# Mutating a nanobody against a putative Myxococcota restriction endonuclease domain

Target, a putative restriction endonuclease domain-containing protein: MRKAAVYAAAGIPEYWIVNLHDDVVEVSRAPQREARAYTETRVARRGERLELVALPGTSAAVDDLLPED

Starting nanobody: QVQLVESGGGSVQAGGSLRLSCAASGSTGTILTMGWFRQAPGKEREGVAALFPALGLTYYANSVKGRFTVSLDNAKNTVYLQMNSLKPEDTALYYCAALAAVIIIGIDPSGWDYWGQGTQVTVSA

Folding the sequences together gives this model.
């Protein structure tokens, strides 16, 4: 993905895509600058919480990031 | 398509205050991250502040912490940057930027989707 390569090359610790088609949050972590890619990926669903790598101790509920049905 | 329009720039003396506005229009329902950036002549564009409404978080560059405050008026789809205790070093073209469907934590200018045309802030000694 073009955005993932840009973010990883800049060393951004994590980025999230709110995927409204699949009703999930796609999380990318562990950037590799040279590869321009993230090595850790995960899909988070309604009912889950995501902790922020950039702000330890802070979390977000996936339900808050997705629009209500 | 999202359009961002900045306003509120101007000239002030050091120690003064200005409030910048960024009005968002168009398909704004997918915007999850908004930020303020600035670029002084001869320098690289740098991040000033970011707002993550769904997370209830704000982030500031160290150089503006304690002096600048970012806030959101949901009803107007408008983000504000209150700039207090202005210094000549704050002189720059200030840009509003936004990300659709993506959340990043920080103020790195890389990979942002939408940008305004900028509003000039000039701080004289």
């Amino acid at each position: 993905m073009r955005k993932a390569a840009v973010y990883a090359a800049a060393g951004i610790p994590e980025y999230w895509i709110v995927n409204l088609h699949d009703d999930v949050v796609e999380v990318s972590r562990a950037p590799q600058r040279e590869a321009r890619a993230y090595t850790e990926t995960r899909v988070a669903r309604r009912g889950e919480r995501l902790e922020l790598v950039a702000l330890p101790g802070t979390s977000a509920a996936v339900d808050d990031l997705l629009p209500e049905d | 398509q999202v359009q961002l329009v900045e306003s509120g720039g101007g000239s002030v003396q050091a120690g003064g205050s200005l409030r910048l506005s960024c009005a968002a229009s168009g398909s704004t329902g997918t915007i999850l991250t908004m930020g303020w950036f600035r670029q002084a002549p001869g320098k690289e564009r740098e991040g000033v502040a970011a707002l993550f409404p769904a997370l209830g978080l704000t982030y500031y560059a160290n150089s503006v912490k304690g002096r600048f405050t970012v806030s959101l008026d949901n009803a107007k789809n408008t983000v504000y940057l209150q700039m207090n205790s202005l210094k000549p070093e704050d002189t720059a073209l200030y840009y509003c930027a936004a990300l659709a469907a993506v959340i990043i934590i920080g103020i790195d200018p890389s990979g942002w989707d939408y940008w305004g045309q900028g509003t000039q802030v000039t701080v004289s000694a």

The site was largely hydrophobic. The nanobody's CDR3 ran alongside a target strand, with Ala101 and Ile103 making backbone hydrogen bonds to target Val18 and Trp16. The same loop touched target Tyr7 and Lys3 on a helix, while CDR2 reached target Thr58 and Leu65.

Numbering is sequential along each chain, not an antibody scheme. All structures and binding outcomes here were computed, with no experiment behind them. Each design was made from and compared with the baseline, the best so far.

## Design 1: A101S, G111K

With A101S and G111K in place, predicted binding was far weaker. Both CDR3 residues had made backbone hydrogen bonds, to target Val18 and Tyr7 respectively. The mutant could not be placed reliably, so its contacts offered no explanation.

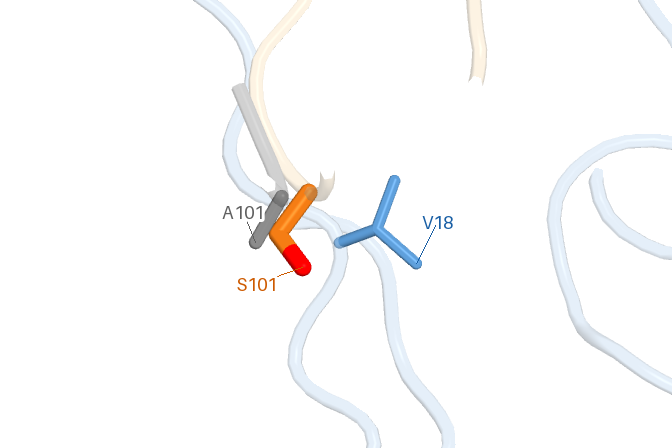
A101S beside target Val18, with the old side chain gray, the new one orange and the target blue. The close-ups each come from a single predicted structure, whose polar contacts are dashed; only those that persist from model to model count as bonds in the text.

## Design 2: A101L

When A101L was applied, modelled binding strengthened greatly, and this became the baseline. Leu101 kept the backbone bond and added packing against target Val18 and Leu20, probably covering hydrophobic surface that alanine could not reach. Binder Val102 and Gly111 also picked up contacts with target Lys3.

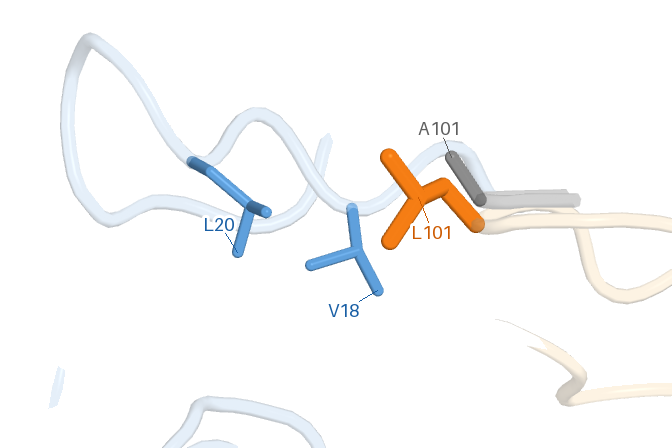
A101L with target Val18 and Leu20.

## Design 3: I105L

All told, the I105L variant was predicted to bind much as before, and was dropped. This CDR3 side chain stayed on target Leu52 but traded target Ala54 and Leu55 for Glu14, apparently an even exchange.

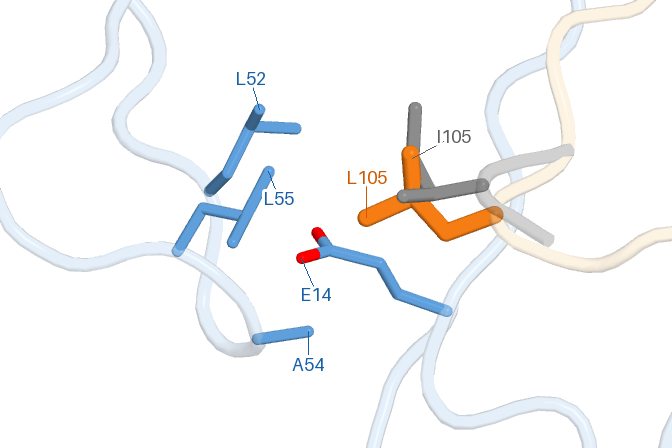
I105L among target Glu14, Leu52, Ala54 and Leu55.

## Design 4: S110K

With S110K, computed binding was about the same, so the baseline stood. Ser110 in CDR3 had only grazed target Val6, Tyr7 and Ala10. Lysine brushed the first two and found no partner for its charge.

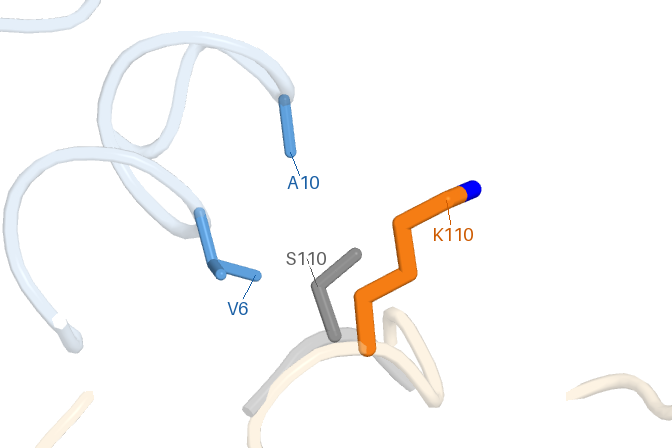
S110K near target Val6 and Ala10.

## Design 5: V102L

When V102L was applied, predicted binding weakened, so valine stayed. In CDR3, Val102 had rested against target Lys3 and Tyr7. Leucine left Lys3 and reached target Tyr15 and Ile17, but its longer shape may have fitted less comfortably between helix and strand.

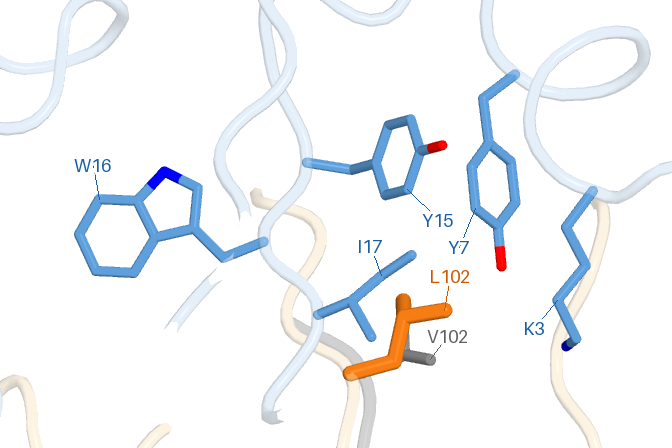
V102L with target Lys3, Tyr7, Tyr15 and Ile17.

## Design 6: S110A

Overall, the S110A variant was expected to bind no differently, and was not kept. Alanine skimmed the same target residues as serine, suggesting that the hydroxyl contributed little.

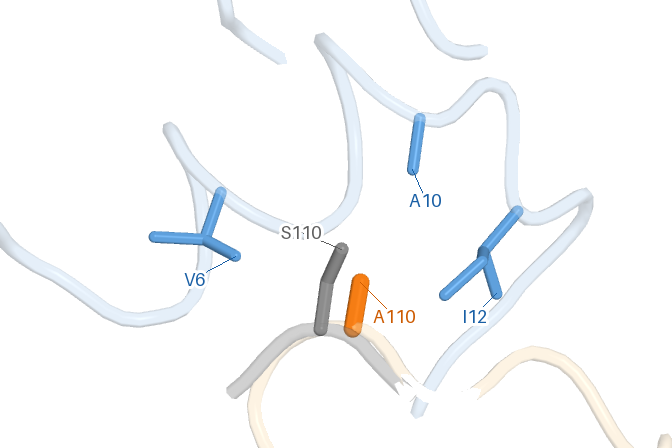
S110A near target Val6, Ala10 and Ile12.

## Design 7: L32R

With L32R in place, predicted binding was stronger, and the mutation was carried forward. In CDR1, Arg32 still lay against target Val18 and added a hydrogen bond to the backbone of target Leu65. Arginine's long stem and polar tip can do both jobs, which apparently outweighed binder Val102 losing touch with target Lys3.

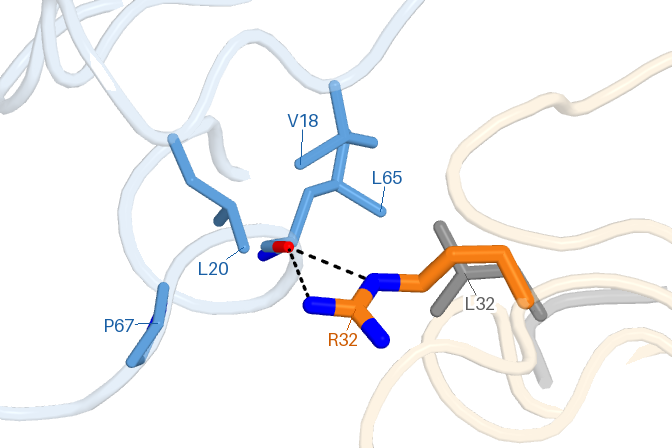
L32R with target Val18, Leu20, Leu65 and Pro67.

## Design 8: G111L

When G111L was introduced, modelled binding held roughly steady, and the baseline stood. Side-chain packing on target Tyr7 replaced glycine's backbone bond to it. Elsewhere the binder gained contact with target Leu65 and Trp16 and lost it with target Ala54, so the changes may have cancelled.

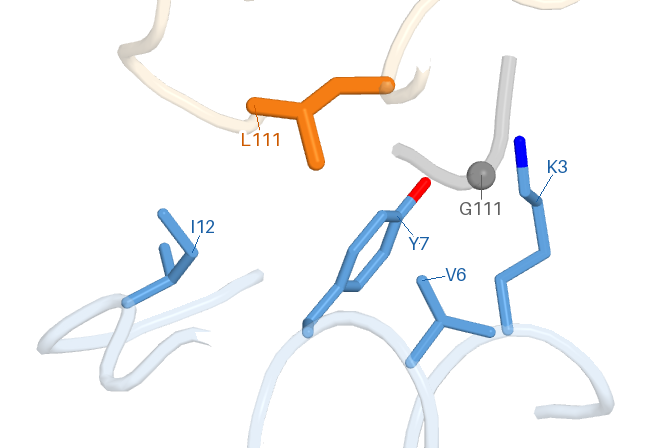
G111L beside target Lys3, Val6, Tyr7 and Ile12.

## Design 9: R32L, G111V

Taken together, R32L and G111V gave weaker predicted binding and were discarded. Val111 nestled against target Tyr7 and Ile12 but lacked glycine's hydrogen bond, while Leu32 only grazed target Val18 and Leu65. Undoing the helpful arginine was a plausible cause, though G111V was never tested alone.

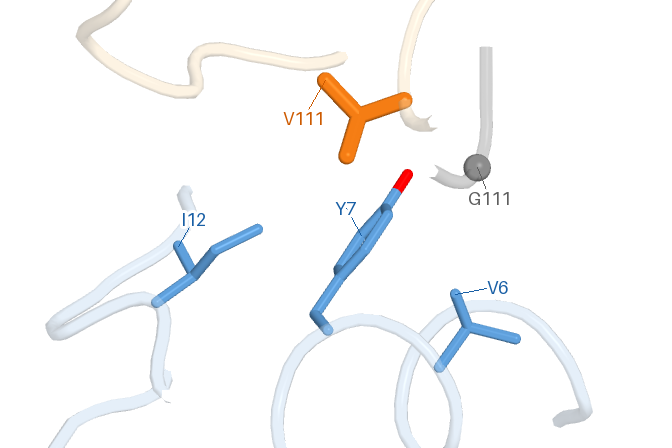
G111V with target Val6, Tyr7 and Ile12.

## Design 10: I104V, G111L

With I104V and G111L in place, computed binding was stronger, and both joined the baseline. In CDR3, Val104 kept isoleucine's contacts with target Tyr7, Ile12 and Tyr15. Leu111 packed against Tyr7 and Ile12 too, this time preserving the backbone bond. Contacts elsewhere shifted as in design 8.

Since G111L alone had been neutral, I104V mattered, by itself or in combination. Perhaps the smaller valine left room for leucine on their shared patch.

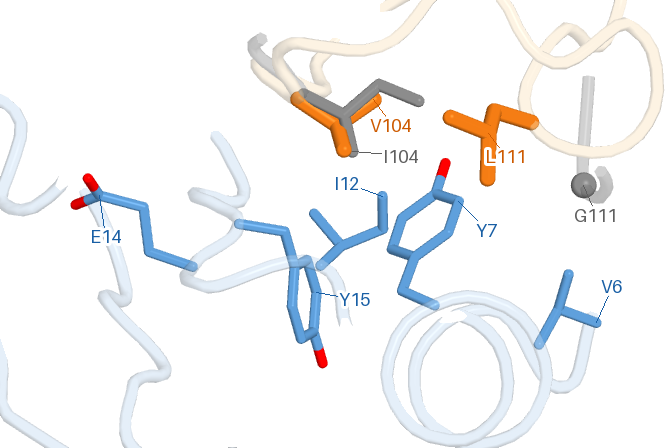
I104V and G111L with target Tyr7, Ile12 and Tyr15.

## Design 11: I103Y

When I103Y was applied, predicted binding weakened, so isoleucine stayed. Tyr103 retained the contacts with target Trp16 and Leu65, reached Val18 and hydrogen-bonded to the Leu65 backbone. However, binder Arg32 and Ala54 lost their packing on that leucine, suggesting that the ring crowded its neighbours.

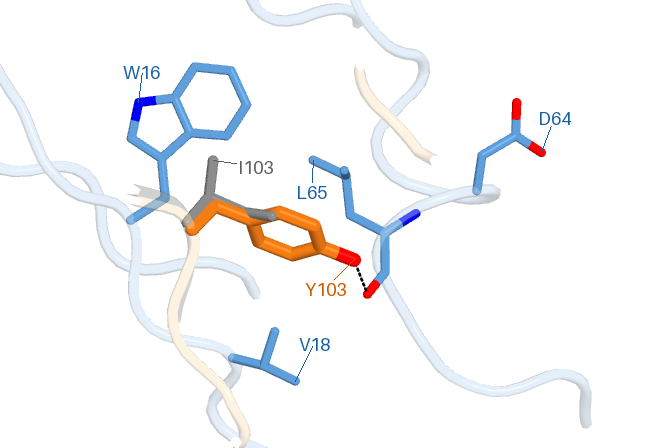
I103Y among target Trp16, Val18, Asp64 and Leu65.

## Design 12: L55R, L99T

All told, the variant with L55R and L99T was predicted to bind far more weakly, and was dropped. No reliable pose emerged. Binder Leu55 in CDR2 had sat among target Trp16, Leu52, Thr58, Ser59 and Ala60, whereas Leu99 in CDR3 hardly met the target. A charge in that largely nonpolar patch seemed the likelier problem, but neither mutation was isolated.

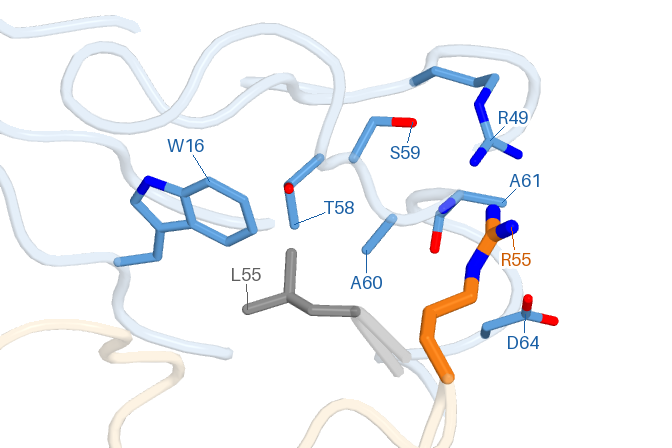
L55R laid onto the baseline's pose, near target Trp16, Thr58, Ser59 and Ala60.

## Design 13: L99I

With L99I, modelled binding was about the same, and leucine was retained. Leu99 had skimmed target Lys3 and Tyr7, while isoleucine made no lasting contact. Binder Leu111 also lost its bond to Tyr7, at no evident cost.

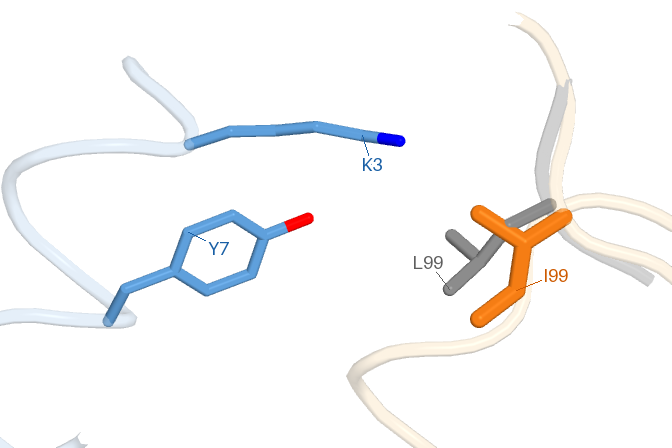
L99I near target Lys3 and Tyr7.

## Design 14: L101F

When L101F was introduced, expected binding weakened, and the baseline stood. Phe101 kept the backbone bond and the contact with target Leu20 but stopped packing against target Val18. A flat ring probably matched this aliphatic pair less well than leucine did.

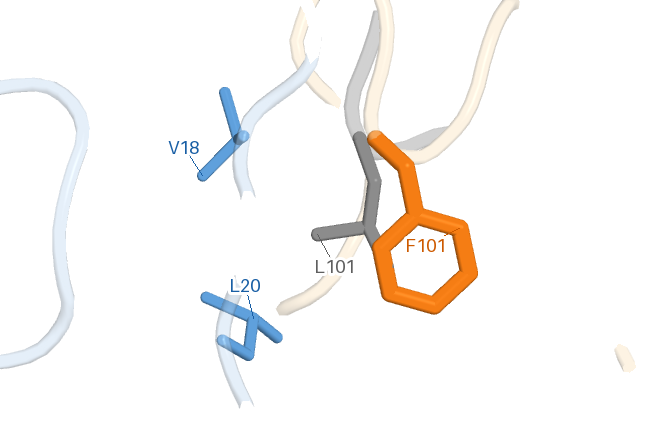
L101F with target Val18 and Leu20.

## Design 15: A54L, V102L

Together, A54L and V102L gave far weaker predicted binding and were discarded. Leu54 in CDR2 touched target Leu65 as alanine had, and Leu102 again reached target Tyr15 and Ile17. Binder Arg32 lost packing on target Leu65, and binder Leu55 came away from target Leu52 and Thr58. V102L had already hurt alone, and extra bulk at 54 may have compounded it.

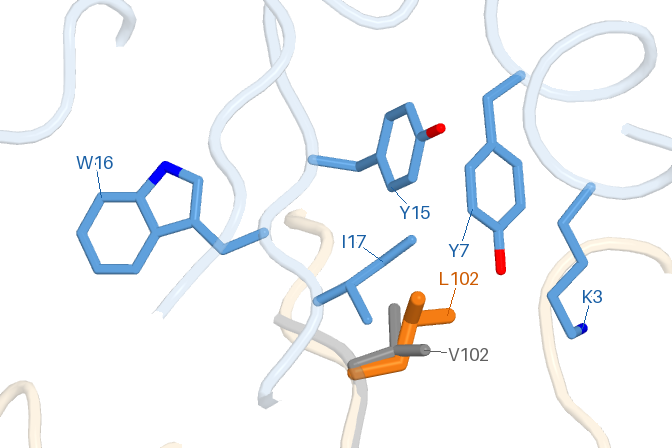
V102L among target Lys3, Tyr7, Tyr15 and Ile17.

## Design 16: R32E

With R32E in place, computed binding was weaker, so arginine stayed. Glu32 touched target Val18 but lost both the packing and the hydrogen bond with target Leu65. A carboxylate cannot donate to a backbone carbonyl, which likely contributed.

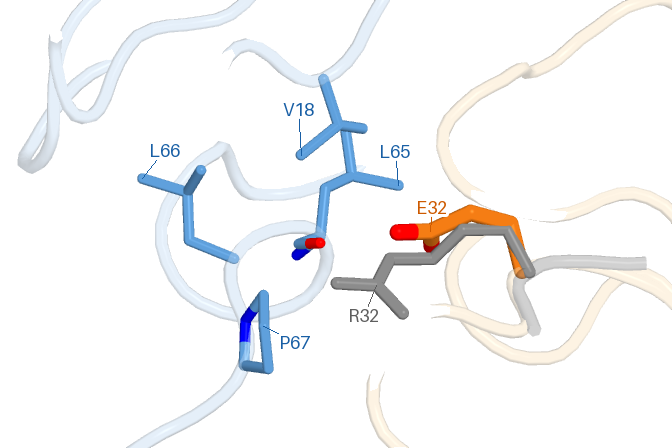
R32E with target Val18, Leu65, Leu66 and Pro67.

## Design 17: I103A

When I103A was applied, predicted binding fell sharply, and the mutation was dropped. Ala103 kept its backbone bond and packing with target Trp16 but no longer reached target Leu65. Strand pairing apparently needed the support of a larger hydrophobic side chain.

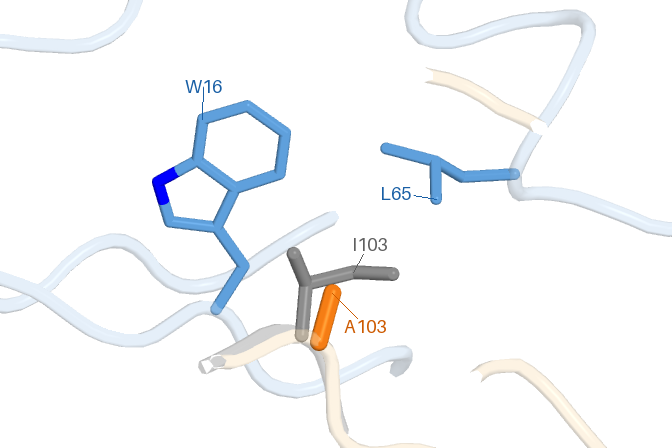
I103A with target Trp16 and Leu65.

## Design 18: L101P, I103V

Overall, the variant with L101P and I103V was predicted to bind far more weakly, and was not kept. The backbone bonds survived, but Pro101 lost packing on target Val18 and Leu20, and Val103 fell short of target Leu65. Either loss, or proline's rigidity, could have been responsible.

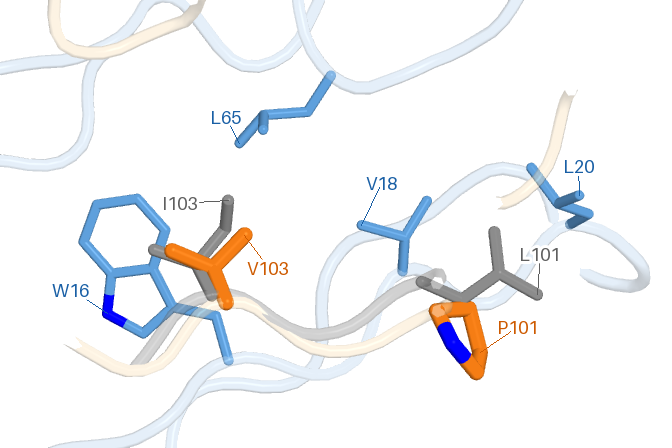
L101P and I103V with target Trp16, Val18, Leu20 and Leu65.

## What this target wants from a binder

The best design carried L32R, A101L, I104V and G111L, and was predicted to bind far better than the start, with a confidently modelled interface.

Its sequence: QVQLVESGGGSVQAGGSLRLSCAASGSTGTIRTMGWFRQAPGKEREGVAALFPALGLTYYANSVKGRFTVSLDNAKNTVYLQMNSLKPEDTALYYCAALALVIVIGIDPSLWDYWGQGTQVTVSA

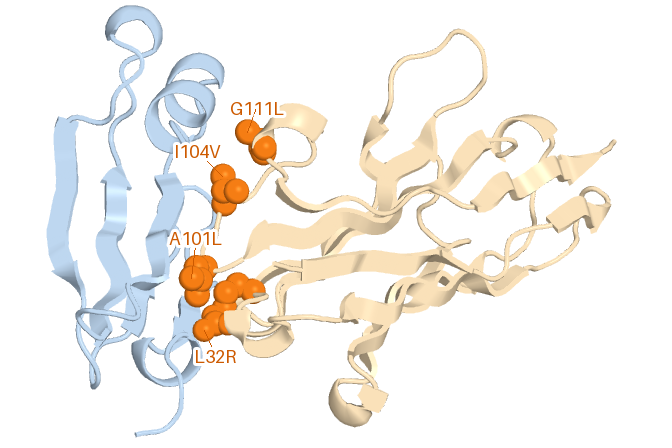
The final complex, target pale blue and binder pale orange, with side chains that differ from the start as orange spheres.

The predictions favored a CDR3 paired with the target strand at Trp16 and Val18 and carrying aliphatic side chains of closely matched size. Binder Leu101 covered target Val18 and Leu20, Ile103 bridged target Trp16 and Leu65, and compact Val102 faced the helix. Binder Val104 and Leu111 were favored as a pair around target Tyr7 and Ile12.

Around that core, the models preferred arginine at binder position 32, donating a hydrogen bond to the target Leu65 backbone. They also retained binder Leu55 on the target's Trp16 patch and a salt bridge from binder Asp113 to target Lys3, though neither was tested alone. The swaps tried at binder positions 99, 105 and 110 made little difference.

The predictions argued against aromatic rings at 101 or 103, alanine at either, leucine at 102 and glutamate at 32. Positive charges at 55 or 111 were suspect too, although each was seen only in a double mutant.